Designing a minibinder against a histidine phosphatase family protein

A site that mixes exposed aromatic rings with acidic and basic side chains poses an awkward chemical problem. A binder has to cover the nonpolar surface, yet every polar group it buries loses contact with water and needs a new partner. The target here, a histidine phosphatase family protein from Alphaproteobacteria, presented such a mixture, much of it on loops.

Target sequence: MLRLMLLRHAKSSWTDPGRDDHDRPLTPRGQKSAPLIGRFMRNQKLVPELVLCSPARRARETWKLASAELRSAPRLLLEDALYDFGNGGRILDTVRAKADTAKSVMVVGHNPSIERLAQRLIGKGDAKLRKRLANKYPTGALAVISFDADDWDDIEDGKGTLDFFARPRDLKK

Starting minibinder, 63 residues: ESKVIVIKIRIGNKNYTIFISKYKDIISIKIQDENGKLTPFYIPPVDKEKGEFEIVQVPPDDD

The structures and the effects of all mutations were computed, not measured. Each trial was made on the best design so far, called the working design, and compared with it. Mutations always refer to the binder.

Trial 1. The prediction for K30W placed it below the starting design. On the binder's third strand, K30 had rested against target W14 and hydrogen-bonded to the backbone of target P17 and R19. Tryptophan reached target W14, P17, D21 and R24 and bonded to D21, but gave up both backbone bonds. Binder S28 gained a hydrogen bond to target Y83, while binder Y42 lost one to target R58 and binder V4 left target D20. The larger ring apparently could not make up for the interactions it displaced, and lysine stayed.

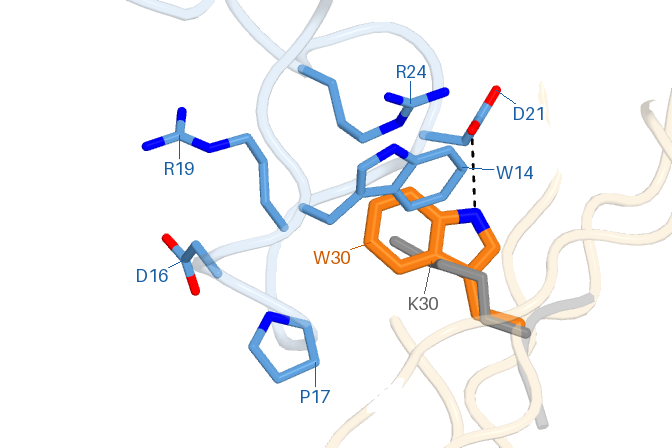
K30W among target W14, P17, R19, D21 and R24, with the old side chain gray, the new one orange and target residues blue. Here and below, any dashes link polar atoms that lie close in one sampled model; the text goes by what most predictions agree on, which may be fewer bonds.

Trial 2. With S21E and L38I, predicted engagement of the target waned. Glutamate kept the hydrogen bond that binder S21 had made to the backbone of target D21, but it brought a negative charge close to target D20. Isoleucine touched target W14 and P17, as leucine had. Binder V4 lost contact with target G18 and D20, and binder Y23 with target P55. Repulsion between carboxylates was a plausible cause, although the two mutations were not separated. Neither was kept.

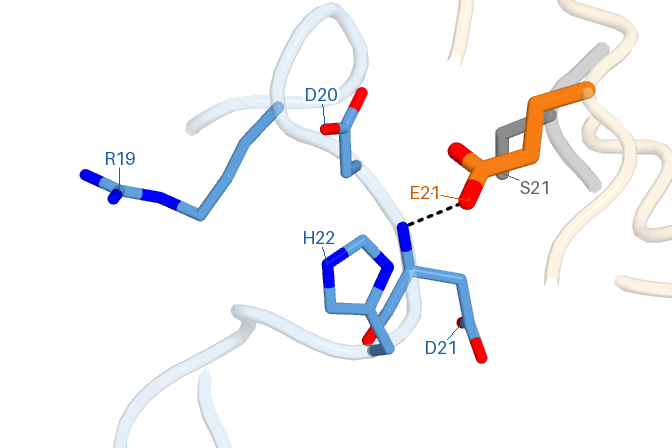
S21E beside target R19, D20, D21 and H22.

Trial 3. With L38R, predicted binding suffered greatly. Binder L38, on the fourth strand, had covered the rings of target W14 and P17. The variant could not be placed on the target with confidence, so there were no new contacts to read. A charged guanidinium group was probably a poor match for this nonpolar patch, and leucine remained.

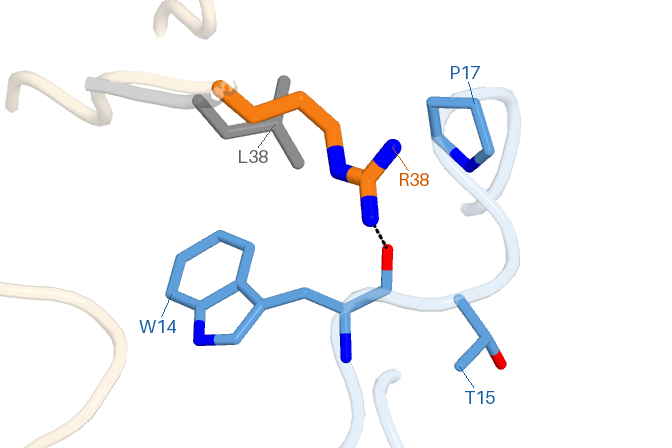
L38R with target W14, T15 and P17.

Trial 4. The variant with I26F and E54Q was predicted to engage the target far less strongly than the working design did. Binder I26 had lain against target Y83 and F85, and binder E54 had formed a salt bridge with target R116. No reliable arrangement of the complex emerged. Crowding by the phenyl ring, loss of the charge pair, or both could have been responsible, and the pair was discarded.

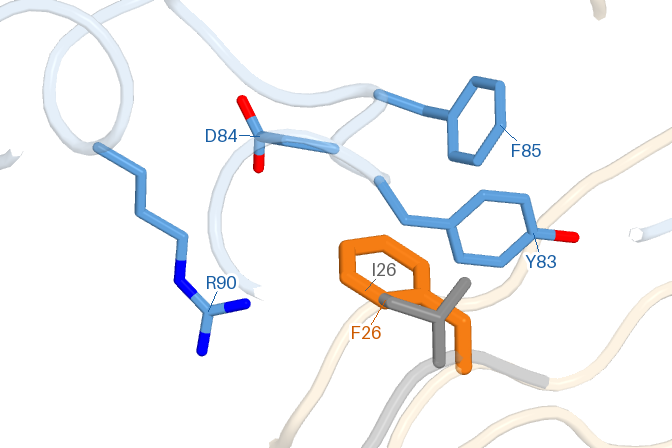
I26F with target Y83, D84, F85 and R90.

Trial 5. In modelled binding, the variant with Y42W and D62E was impaired. Binder Y42 had hydrogen-bonded to target D21 and R58 while leaning on target F85. Tryptophan kept the D21 and F85 interactions and added contact with target W14, but lost the bond to R58. A tyrosine hydroxyl can both donate and accept hydrogen bonds, whereas an indole NH only donates. Binder E62 still touched target K136, but without the salt bridge that aspartate had made. Either loss might have mattered, and neither mutation was retained.

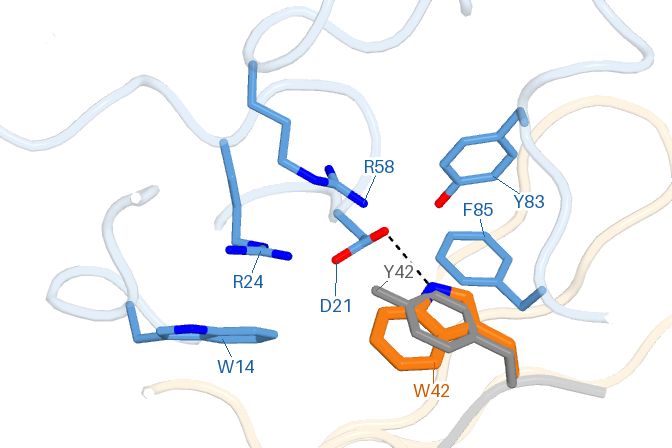
Y42W among target W14, D21, R58 and F85.

Trial 6. Carrying S2H and I26W, the binder was predicted to bind much more weakly than the working design. Binder S2 had hydrogen-bonded to target D20, while binder I26 had met target Y83 and F85. The variant's placement was too uncertain to interpret. For a second time an aromatic residue at position 26 accompanied a large decline, which suggested limited room there, though S2H could also have contributed. Both were dropped.

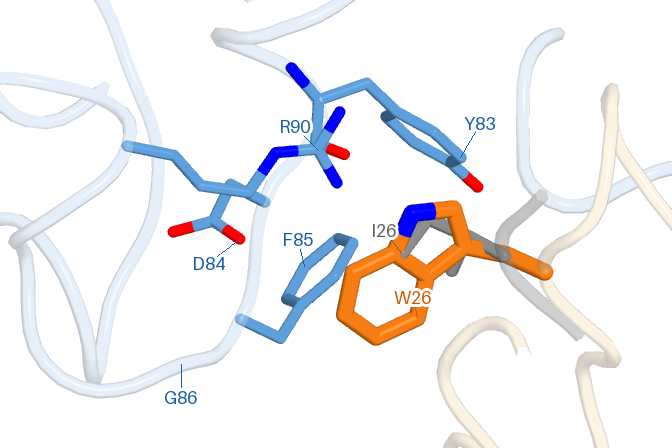
I26W with target Y83, D84, F85, G86 and R90.

Trial 7. The prediction for S28T placed it below the working design. Both serine and threonine touched target D21 from the third strand, so the differences lay with their neighbours. Binder S21 lost its contact with target D20 and its bond to the backbone of target D21, and binder Y42 lost its bond to target R58. One added methyl group seemed enough to disturb this polar network, and serine stayed.

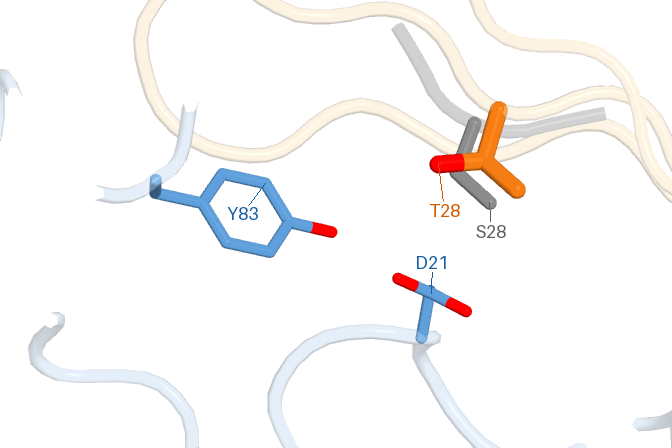
S28T beside target D21 and Y83.

Trial 8. With K24R and I26L, modelled engagement weakened. Arginine preserved the lysine's salt bridge to target D80, and leucine preserved the isoleucine's contacts with target Y83 and F85. The only evident loss was the salt bridge from binder D25 to target R90, so the contacts explained little. Isoleucine's branching near the backbone generally suits strands, which may have mattered, but the arginine could not be excluded as a cause. The working design stood.

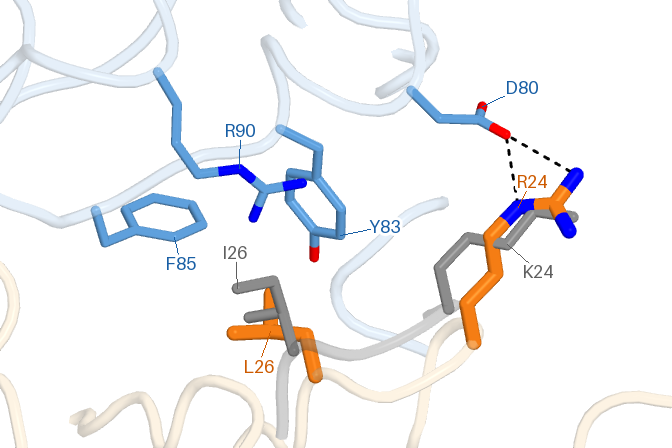
I26L and K24R with target D80, Y83, F85 and R90.

Trial 9. With K24Q and E54Q, predicted binding was essentially unaffected. Binder Q24 replaced the salt bridge to target D80 with a hydrogen bond, while binder Q54 gave up target R116 and found no lasting partner. Exposed salt bridges often contribute little, because water competes for both charges. The tolerance of E54Q here also pointed to I26F as the likelier cause of the decline in trial 4. With no gain, neither mutation was adopted.

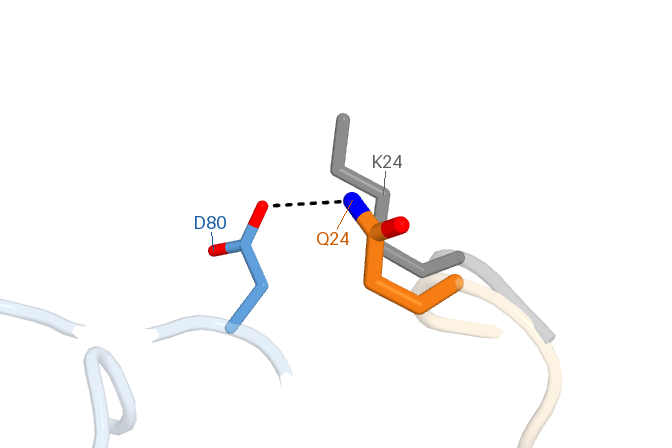
K24Q beside target D80.

Trial 10. The Y23F variant was predicted to engage the target about as strongly as the working design did. On the second strand, binder Y23 had nestled among target H22, P55, D80 and Y83 and hydrogen-bonded to D80. Phenylalanine kept all those neighbours and lost only the hydrogen bond. The ring therefore seemed more important than its hydroxyl. The working design kept tyrosine.

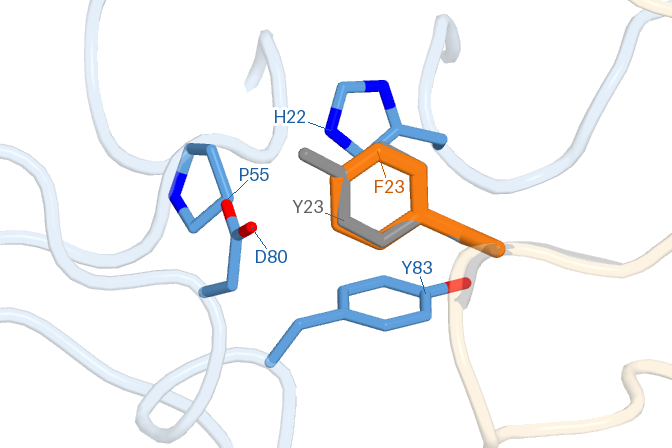
Y23F among target H22, P55, D80 and Y83.

Trial 11. In computed binding, the P44N variant was improved. Binder P44, on the fourth strand, had made no persistent contact with the target. Asparagine lay against target F85 and hydrogen-bonded to its backbone, although binder D25 lost its salt bridge to target R90. The short amide probably helped by supplying a new anchor, and removing proline, which fits poorly in strands, may have helped too. P44N entered the working design.

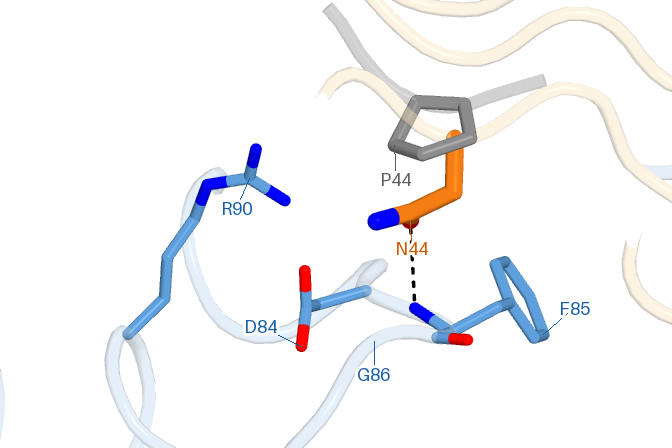
P44N with target D84, F85, G86 and R90.

Trial 12. Carrying P40A, the binder was about unchanged in predicted binding relative to the new working design. Alanine touched target W14 just as proline had. Elsewhere, binder D61 gained hydrogen bonds to target S12, and binder K30 came near the like charge of target R24. Either small nonpolar residue appeared adequate at position 40, and the mutation was not carried forward.

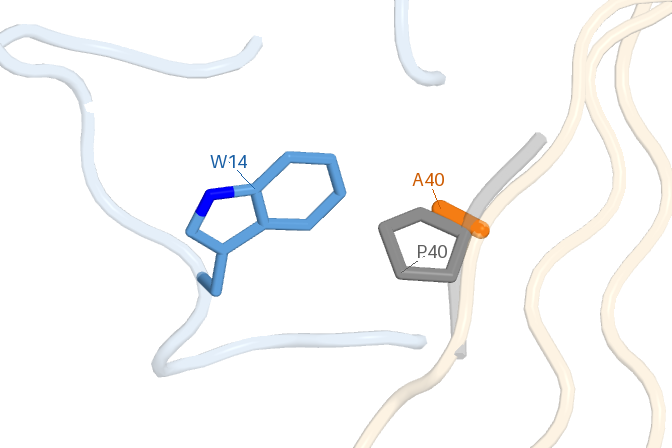
P40A beside target W14.

Trial 13. The prediction for S21R with P60G placed the pair far below the working design. Arginine formed a salt bridge with target D20 and bonded to the backbone of target G18, but the serine's bond to the backbone of target D21 disappeared. Binder V4 lost target G18 and D20, and binder F19 also lost G18. At position 60, where proline had no stable contact, glycine only grazed target R8, while binder V58 gained contact with target N111. The long arginine may have disrupted the fit along the target loop despite its complementary charge, or glycine may have loosened the binder's tail. Both were set aside.

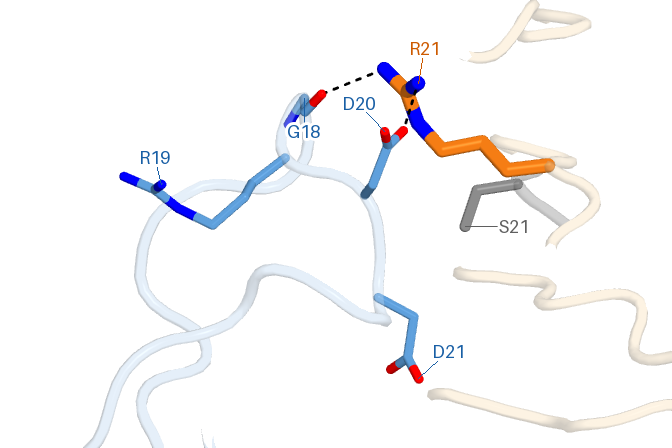
S21R with target G18, R19, D20 and D21.

Trial 14. With L38F, predicted engagement declined. Leucine had touched both target W14 and P17, whereas phenylalanine touched only P17. Binder S2 also lost its hydrogen bond to target D20. Taken with the earlier mutations at position 38, this suggested that shape mattered as well as hydrophobicity, with leucine well proportioned to span the two rings. Leucine was retained.

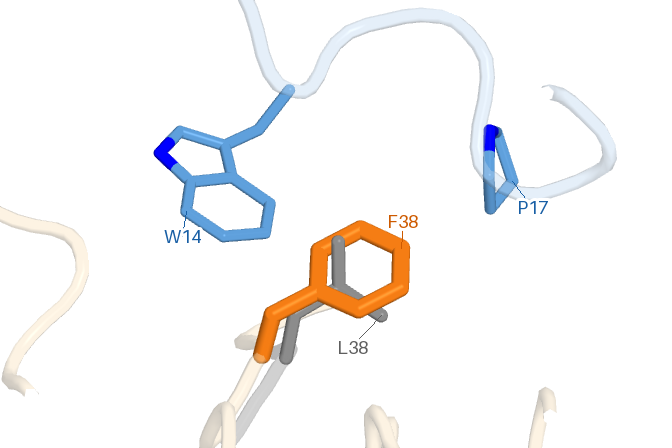
L38F beside target W14 and P17.

Trial 15. With R10K and P59S, predicted binding improved. Neither binder position 10, on the first strand, nor position 59, in the tail, held a steady contact with the target before or after. The one new feature was the approach of binder K30 to the like charge of target R24, which did not explain a gain. An indirect effect on the fold or tail was possible, but neither mutation could be credited alone. Both joined the working design.

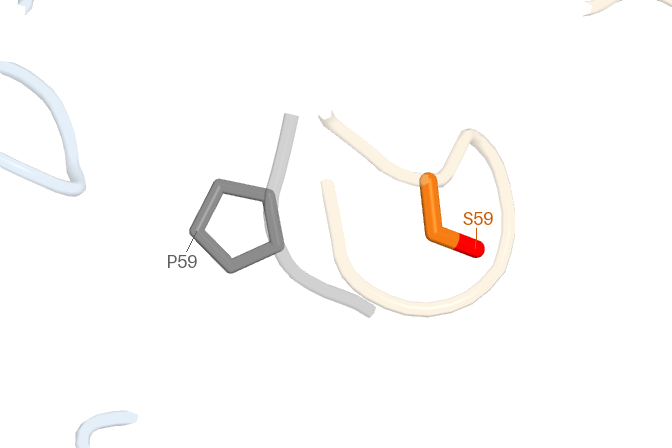
P59S, with the old binder laid onto the new pose and no target residue near enough to be drawn.

Trial 16. The K22R variant was expected to engage the target about as strongly as the working design did. Lysine and arginine alike only brushed target D20 from the second strand. Binder D61 lost a backbone hydrogen bond to target K11 at no evident cost. Exchanging positive side chains at this marginal contact seemed to matter little, and lysine stayed.

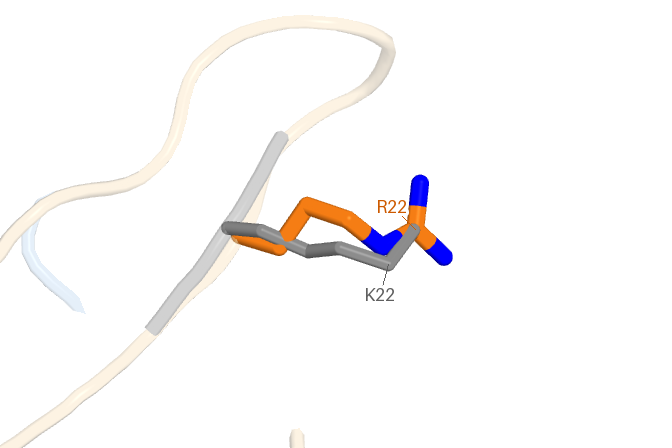
K22R, with no target residue near enough to be drawn.

The best design overall carried R10K, P44N and P59S. Its predicted binding was far better than that of the starting design, and its interface was modelled with confidence.

Final sequence: ESKVIVIKIKIGNKNYTIFISKYKDIISIKIQDENGKLTPFYINPVDKEKGEFEIVQVSPDDD

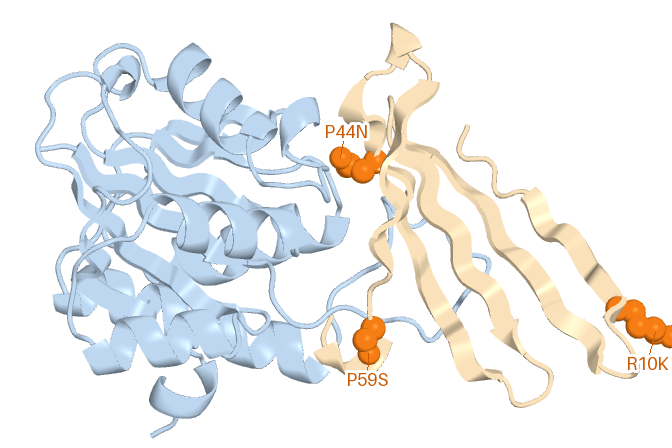
The whole final complex, with the target pale blue, the binder pale orange and the side chains that differ from the start as orange spheres.

The predictions favored a binder that fitted closely along the target loop from W14 to D21. That meant leucine at binder position 38 to span target W14 and P17, proline or alanine at 40, lysine at 30 to reach the loop's backbone, and small serines at 21 and 28. Around target Y83 and F85, they favored an aromatic ring at binder position 23, isoleucine at 26, tyrosine at 42 with its bonds to target D21 and R58, and asparagine at 44 to engage the F85 backbone. The binder's acidic tail finally paired with target K136 and R24, although its contribution was never isolated, and the charges at binder positions 24 and 54 appeared dispensable.

The predictions argued against arginine or phenylalanine at binder position 38, tryptophan at 30 and even threonine at 28. With less certainty, because the mutations came in pairs, they also disfavored aromatic residues at 26, long charged side chains of either sign at 21 and tryptophan at 42. On the whole, they favored preserving the existing close fits and adding a hydrogen bond from an unused position over enlarging side chains already in contact.